# Shaping a nanobody against a YCII-related protein

The target is a YCII-related domain-containing protein from Actinomycetes, possibly a single domain of a longer chain. The site considered here combines a helical surface with a neighbouring strand.

Target sequence: MALFAVIWSYTTEASVKEAAHAEHLIFVKDAAARGVLQEAGAWADGAGALLVFQAVSEDALRSLLAEDPYVKQGVVVEQHIYQWNPVIGPLVGI

Starting nanobody: EVQLVESGGGLVQAGGSLRLSCAASGFTGGIYVSTWYRQAPGKEREWVAAIISSGNTYYADSVKGRFTISRDNSKNTVYLQMNSLKPEDTAVYYCNVKIWITRSTWRAYWGQGTQVTVSS

Folding the sequences together gives this model.
């Protein structure tokens, strides 16, 4: 298992985001309940988000993220993935 | 530079069929997720169908059972087969293709749109 930081940039089209929001919440709540999604939050200006995932590989994470309504329905317009090694805080060693 | 070329739109009578194509070029990474959208005059853009990297497909309720999204990875092309067309399917159809620009980053690209008009 490894930890990954995922950085999203959102579309500026509010209607696209609004249309996908309810399905996205179902997706991320399910991922959080399974322990796959560890943290998620939008930037203060709402233009994107930071998400922290636990997955067996980057490929497994890519496959999961492709199913997120925010990815499928075009809310996310750019995505960055970084494997992440926390050294301080509650996620160390998980 | 990434280029998306949509084709296959046109005028068709209700009950008819059309097949839309979106050919992507100008990149070395793979296609991650492809999506079709549509926008009718005076309405908000709505998503229609998606095909993800696993090959799984997803559809808006309004098109389920009538439309089929597919892809040909050897041609970097995504298709939308539209059957049993209705006047309410009249819209400009856009493809949106998410393309890996590095090992860790994909970016979404939009086509210019192709008009579909369904006469009653």
């Amino acid at each position: 298992m490894a930890l990954f930081a995922v950085i999203w940039s959102y579309t500026t089209e509010a209607s696209v985001k609004e249309a996908a929001h309810a399905e996205h919440l179902i997706f991320v709540k399910d991922a959080a309940a399974r322990g796959v999604l560890q943290e998620a939050g939008a930037w203060a200006d709402g233009a994107g988000a930071l998400l922290v995932f636990q997955a067996v590989s980057e490929d497994a994470l890519r496959s999961l993220l492709a199913e997120d309504p925010y990815v499928k329905q075009g809310v996310v317009v750019e995505q960055h993935i970084y494997q992440w090694n926390p050294v301080i805080g509650p996620l160390v060693g998980i | 530079e990434v280029q998306l070329v949509e084709s296959g739109g046109g005028l068709v009578q209700a009950g008819g069929s059309l097949r839309l194509s979106c050919a992507a070029s100008g990149f070395t990474g793979g296609i991650y997720v492809s999506t079709w959208y549509r926008q009718a005059p005076g309405k908000e853009r709505e998503w229609v169908a998606a095909i993800i990297s696993s090959g799984n497909t997803y559809y808006a309720d309004s098109v389920k059972g009538r439309f089929t999204i597919s892809r040909d990875n050897s041609k970097n092309t995504v298709y939308l087969q539209m059957n049993s067309l209705k006047p309410e399917d009249t819209a400009v159809y856009y493809c949106n293709v998410k393309i890996w620009i590095t090992r860790s980053t994909w970016r979404a690209y939009w086509g210019q749109g192709t008009q579909v008009t369904v006469s009653s």

On the target, helical residues between Glu58 and Gln73 lead through a short loop into the strand from Val77 to Ile81. Ser15 and Val16 also belong to the site. Numbering is sequential along each chain and follows no antibody scheme.

Every structure here is a computed model, and every binding outcome is a prediction rather than a measurement. Each variant makes one swap in the incumbent, the best design so far, and is compared with it.

## 1. Thr105→Phe

Does the binder attach better after Thr105→Phe in its CDR3 loop?

Result: Yes, it is predicted to attach better.

The starting design has no reliable placement on the target. The variant finds one, with Phe105 resting against target Glu78 and His80. A broad aromatic ring probably covers these strand residues better than a small polar group can. This variant becomes the incumbent.

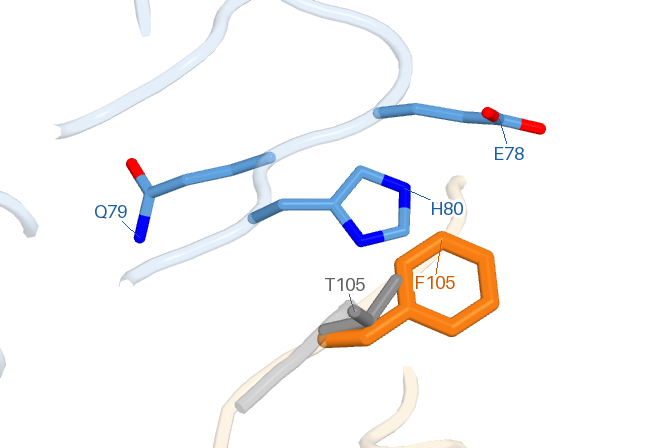
Thr105→Phe is shown with the old side chain gray, the new one orange, and target Glu78, Gln79 and His80 blue. Each close-up shows one of several predicted models, with close polar atoms joined by dashes; the text follows the consensus of the predictions, so the two can differ.

## 2. Phe105→Asn

Would you expect Phe105→Asn, at the same position, to destabilise the complex?

Result: Yes, the modelled complex is greatly destabilised.

The ring that lies against target Glu78 and His80 is gone, and the binder's placement becomes uncertain again. Asparagine, like threonine, is small and polar, which supports the need for a larger packing surface. Phe105 stays.

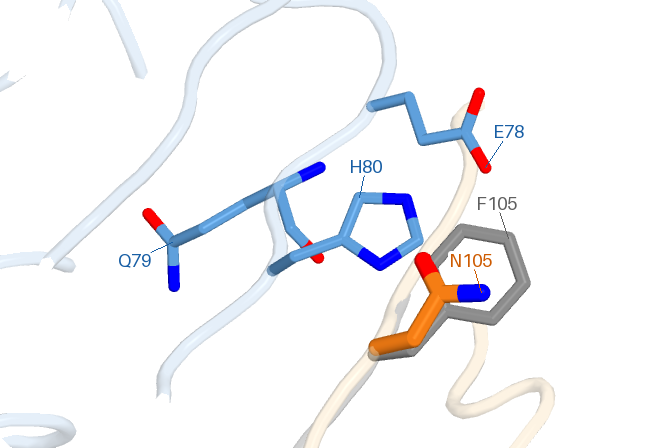
Phe105→Asn appears beside target Glu78, Gln79 and His80.

## 3. Ala108→Val

What does Ala108→Val in CDR3 do to binding?

Result: It severely impairs predicted binding.

Ala108 touches target Val77, and their backbones share a hydrogen bond. With valine, no convincing arrangement emerges. Its branched side chain may be harder to accommodate where the chains run so close. Alanine is kept.

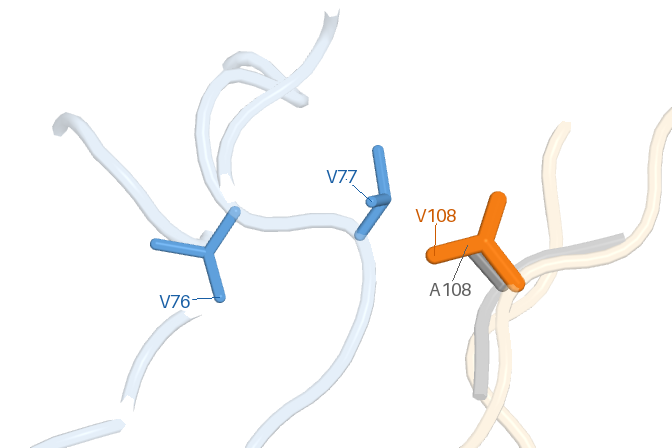
Ala108→Val is overlaid on the incumbent's pose near target Val76 and Val77.

## 4. Tyr32→Arg

True or false: Tyr32→Arg in CDR1 makes a weaker binder?

Result: True, it is predicted to be far weaker.

Tyr32 hydrogen-bonds to the backbone of target Arg62 and Ala66 while leaning on Ala66. The arginine variant has no dependable docking. A neutral ring with a hydroxyl plausibly suits this helix better than a charged group, and Tyr32 stays.

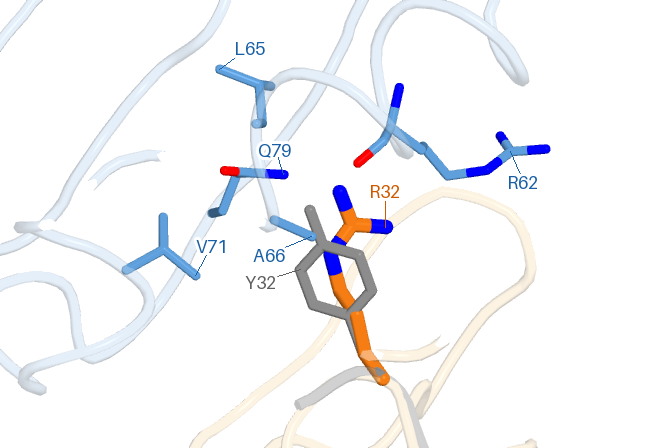
Tyr32→Arg is overlaid on the incumbent's pose near target Arg62, Leu65 and Ala66.

## 5. Trp106→Thr

Does Trp106→Thr in CDR3 help the binder attach?

Result: No, it is expected to attach far less well.

Trp106 contacts target Val71 and the stretch from Val76 to Gln79, and pairs with the backbone of Gln79. With threonine, the model cannot place the binder securely. The likely loss is tryptophan's wide indole ring, which suits this valine-rich patch. The incumbent stands.

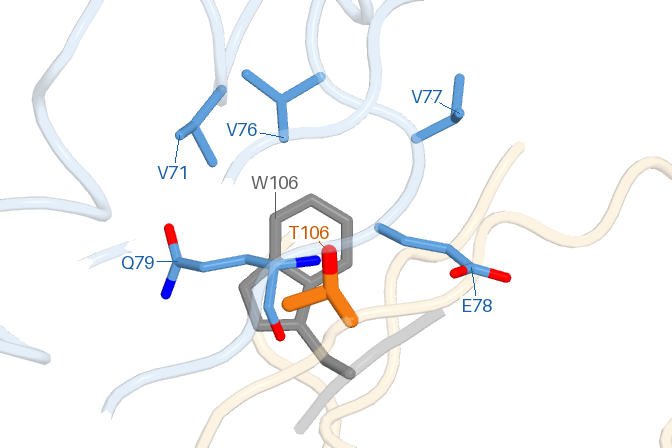
Trp106→Thr is laid onto the incumbent's pose beside target Val71 and Val76 through Gln79.

## 6. Trp106→Tyr

Would you expect Trp106→Tyr to destabilise the complex?

Result: Yes, predicted stability falls sharply.

Tyrosine is aromatic, yet the fit against target Val71 and the strand again gives way to an uncertain placement. Aromatic character alone appears insufficient, and the indole's size and shape probably matter. Trp106 is retained.

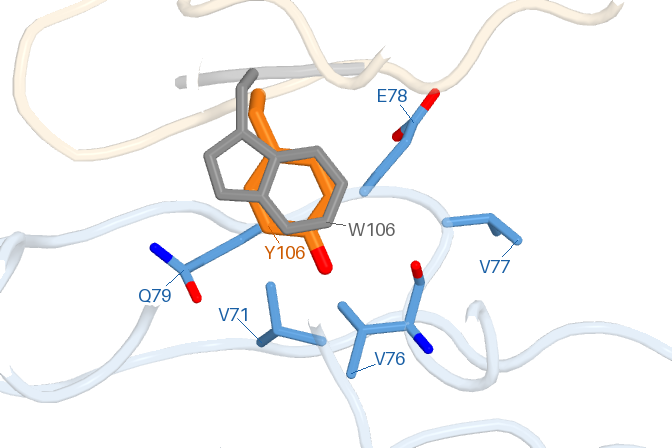
Trp106→Tyr is laid onto the incumbent's pose beside target Val71 and Val76 through Gln79.

## 7. Ile52→Met

How does Ile52→Met in CDR2 affect binding?

Result: It strongly impairs modelled binding.

Ile52 nestles against target Ala66, Glu67 and Lys72, whereas the methionine variant has no well-defined position. Both side chains are hydrophobic, so isoleucine's compact, branched shape may be what fits. It stays.

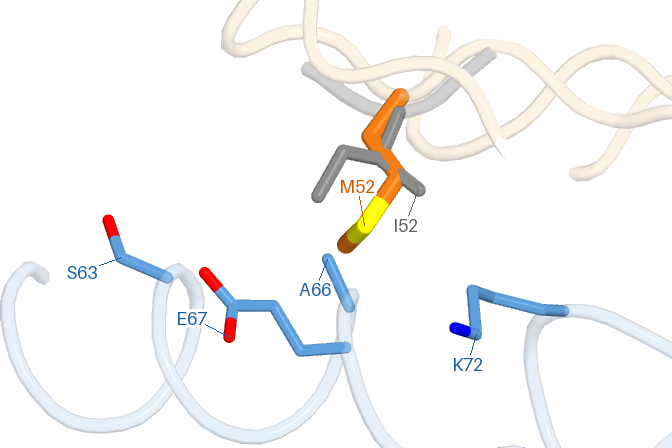
Ile52→Met is superimposed on the incumbent's pose near target Ala66, Glu67 and Lys72.

## 8. Tyr58→Arg

True or false: Tyr58→Arg in CDR2 weakens the binder?

Result: True, computed binding becomes much weaker.

Tyr58 lies against target Lys72, and with arginine no trustworthy complex emerges. An aromatic ring is a good partner for lysine's long side chain, while another positive charge may repel it. The swap is dropped.

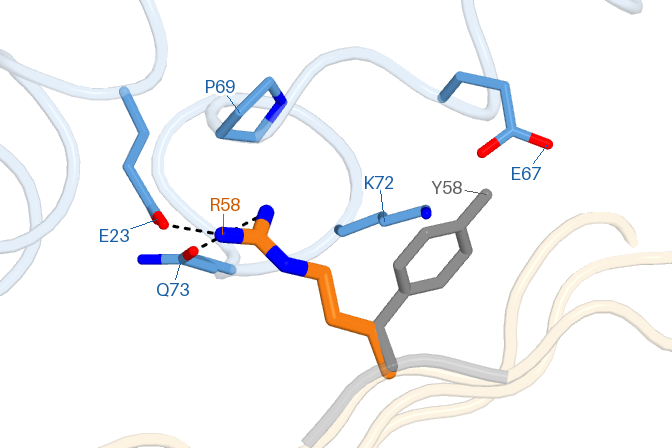
Tyr58→Arg is shown with target Glu67, Pro69, Lys72 and Gln73.

## 9. Thr35→Arg

Does the binder attach better with Thr35→Arg in CDR1?

Result: No, its predicted attachment is far poorer.

Thr35 hydrogen-bonds to the backbone of target Lys72. Arginine leaves the docking unresolved, perhaps because a gap that threonine can bridge is too narrow for so long a side chain. Thr35 remains.

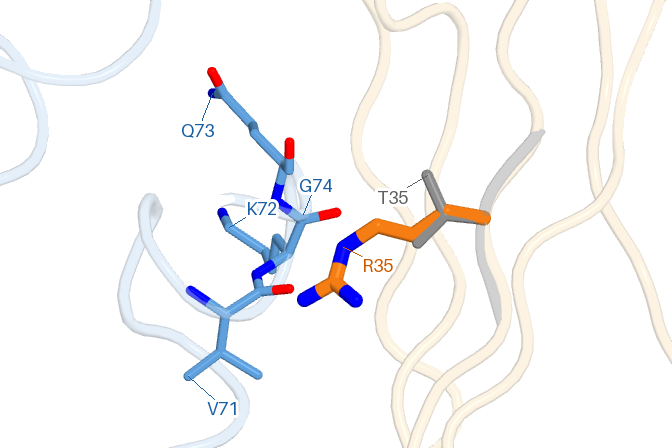
Thr35→Arg is overlaid on the incumbent's pose beside target Val71 through Gly74.

## 10. Lys98→Gln

Would you expect Lys98→Gln in CDR3 to destabilise the complex?

Result: No, the complex is predicted to be greatly stabilised.

Lys98 rests against target Val71, while Gln98 makes a hydrogen bond to that residue's backbone. The neutral amide may help both by forming this bond and by sparing the cost of holding a charge beside a nonpolar residue. The new incumbent carries Gln98 and Phe105.

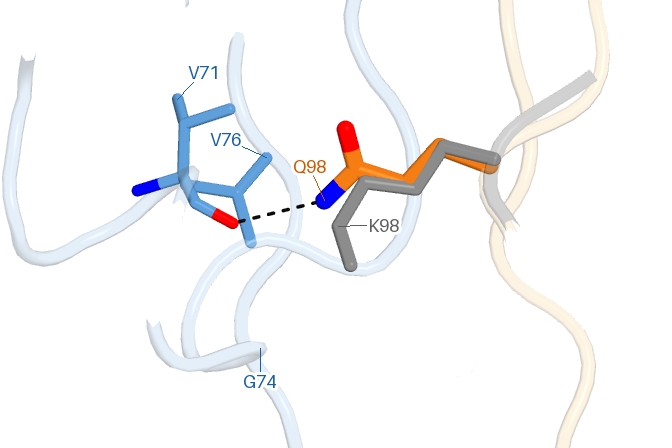
Lys98→Gln appears with target Val71, Gly74 and Val76.

## 11. Ser53→Lys

What does Ser53→Lys in CDR2 do to binding?

Result: It impairs predicted binding.

Ser53 only grazes target Ala66, and Lys53 only brushes target Asp59. Despite the opposite charges, no salt bridge appears. Such faint contacts do not explain the decline. Serine is kept.

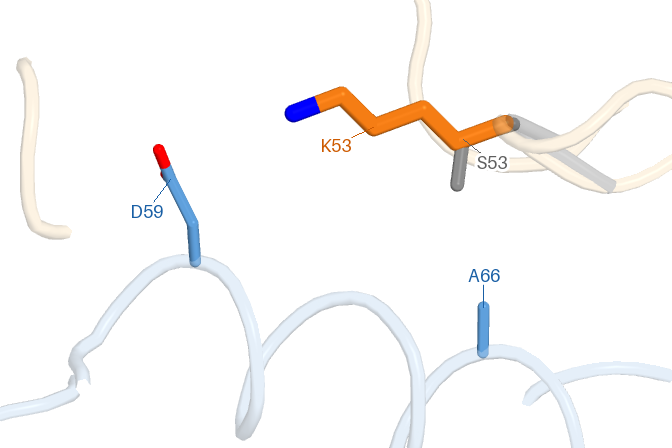
Ser53→Lys is shown near target Asp59 and Ala66.

## 12. Arg107→Tyr

True or false: Arg107→Tyr in CDR3 makes a weaker binder?

Result: True, it is expected to be far weaker.

Arg107 lies against target Glu78 and forms a salt bridge with it. Tyrosine preserves the packing but loses the charge pairing. Elsewhere, binder Thr35 loses its hydrogen bond to the backbone of target Lys72, so both losses may contribute. Arg107 stays.

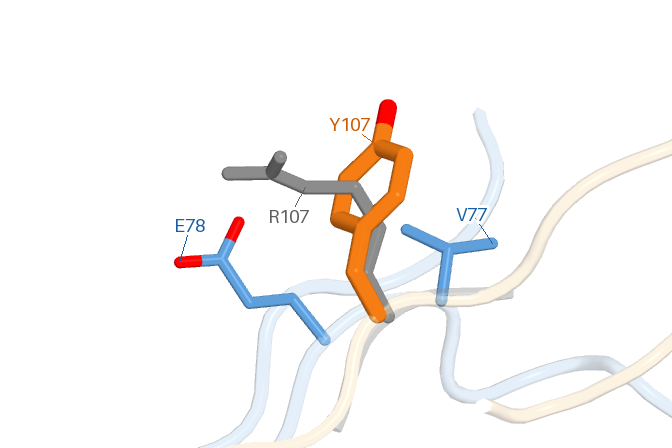
Arg107→Tyr appears beside target Val77 and Glu78.

## 13. Ile52→Asn

Does Ile52→Asn in CDR2 improve attachment?

Result: No, the modelled binder attaches much less well.

Asn52 gains a hydrogen bond to target Glu67 but gives up isoleucine's packing against Ala66, Glu67 and Lys72. Together with the methionine variant, this suggests a need for both nonpolar surface and a particular shape. The incumbent holds.

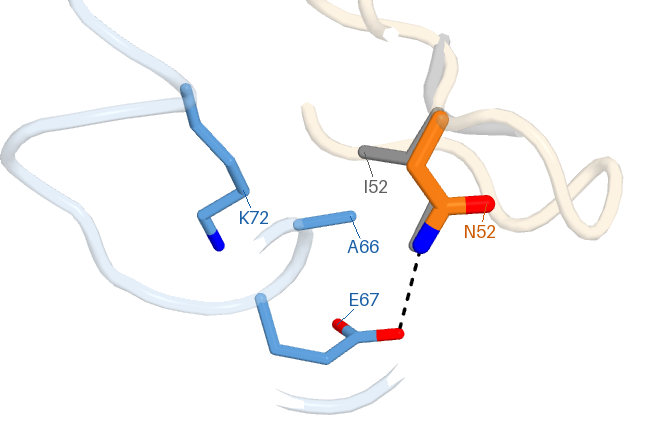
Ile52→Asn is shown with target Ala66, Glu67 and Lys72.

## 14. Asn96→Thr

Would you expect Asn96→Thr, at the base of CDR3, to destabilise the complex?

Result: No, the modelled complex is stabilised.

Neither residue makes lasting contact with the target, and the salt bridge from binder Arg45 to target Glu13 disappears. The contacts therefore do not explain the gain, though threonine might support the loop's shape from within. Thr96 joins Gln98 and Phe105 in the incumbent.

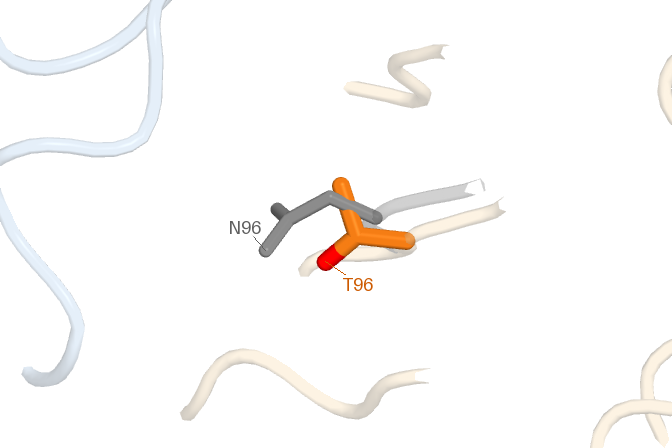
Asn96→Thr is shown with no target residue near enough to draw.

## 15. Val33→Arg

How does Val33→Arg in CDR1 change binding?

Result: It greatly impairs computed binding.

Val33 meets target Ala66 in a contact between small nonpolar residues. The arginine variant cannot be placed reliably, probably because its bulk and charge suit that spot poorly. Valine stays.

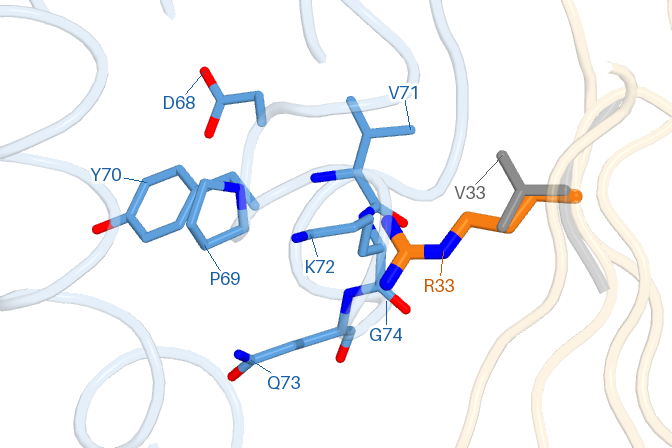
Val33→Arg is laid onto the incumbent's pose near target Asp68 through Gly74.

## 16. Ala108→Val

True or false: with Thr96 and Gln98 now present, Ala108→Val weakens the binder?

Result: True, it is predicted to be weaker.

This time the binder stays docked, and Val108 keeps alanine's packing and backbone hydrogen bond with target Val77. Binder Arg45 even regains its salt bridge to target Glu13, so the contacts do not account for the decline. The penalty is smaller than in variant 3, suggesting that the rest of the binder now cushions an awkward fit. Ala108 remains.

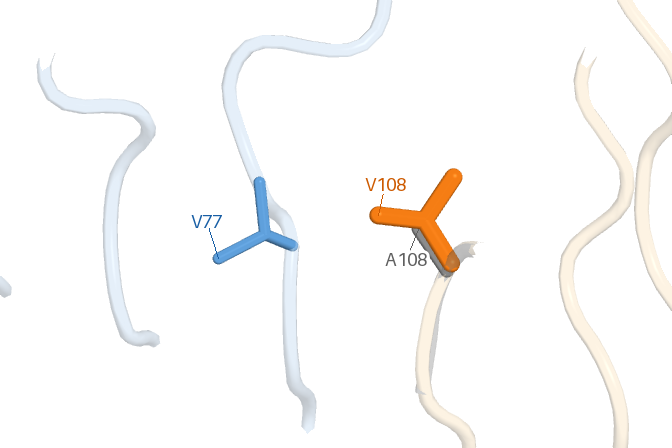
Ala108→Val appears next to target Val77.

## 17. Tyr32→Asp

Does the binder attach better after Tyr32→Asp in CDR1?

Result: No, it is predicted to attach far less well.

In the incumbent, Tyr32 presses against target Arg62 and Ala66 and hydrogen-bonds to their backbones. Asp32 scarcely reaches Ala66 and forms no salt bridge with Arg62. Since either charge fares badly here, tyrosine's ring and well-placed hydroxyl seem to be what count. Tyr32 is kept.

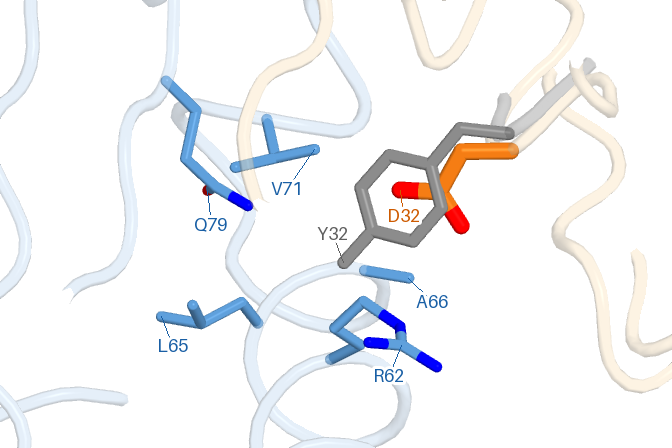
Tyr32→Asp is shown near target Arg62, Leu65 and Ala66.

## What does this target want from a binder?

The best design overall is variant 14, which carries Thr105→Phe, Lys98→Gln and Asn96→Thr. It is predicted to bind far better than the starting nanobody, and its interface is modelled with confidence.

Final sequence: EVQLVESGGGLVQAGGSLRLSCAASGFTGGIYVSTWYRQAPGKEREWVAAIISSGNTYYADSVKGRFTISRDNSKNTVYLQMNSLKPEDTAVYYCTVQIWITRSFWRAYWGQGTQVTVSS

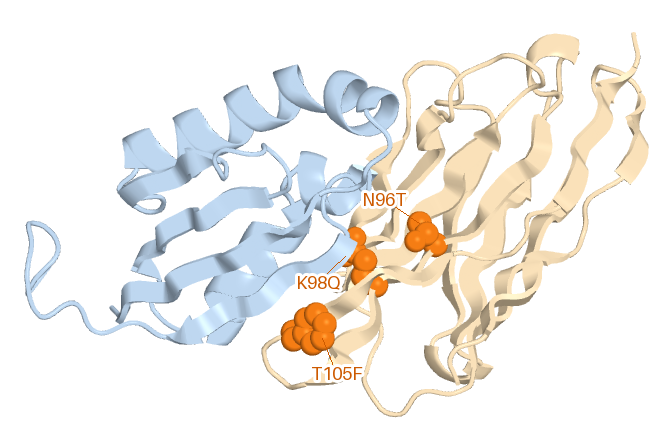
The whole final complex shows the target in pale blue, the binder in pale orange, and binder Thr96, Gln98 and Phe105 as orange spheres.

Along the target's strand, the predictions favor a CDR3 that pairs backbone to backbone, with binder Ser104, Trp106 and Ala108 meeting target Ile81, Gln79 and Val77, respectively. The preferred side chains are phenylalanine at 105 for packing, tryptophan at 106 for the valine-rich patch, a positive arginine at 107 for target Glu78, and a small alanine at 108.

Along the helical surface, they favor neutral groups that hydrogen-bond to the target's backbone, as binder Tyr32, Thr35 and Gln98 do. Compact nonpolar Val33 and Ile52 cover target Ala66, and aromatic Tyr58 lies against target Lys72. Binder Thr96 is favored without a steady contact. The binder's framework residues Tyr37, Glu44, Arg45 and Trp47, and its CDR3 residues Trp100 and Arg103, also touch the target, but no variant tests them.

The predictions argue against arginine at binder positions 32, 33, 35 and 58, lysine at 53, added bulk at 108, and smaller side chains at 32, 105 and 106. They also disfavor trading the close fit of Ile52 for a flexible chain or a hydrogen bond, since a new contact helps only if it is worth more than those it replaces.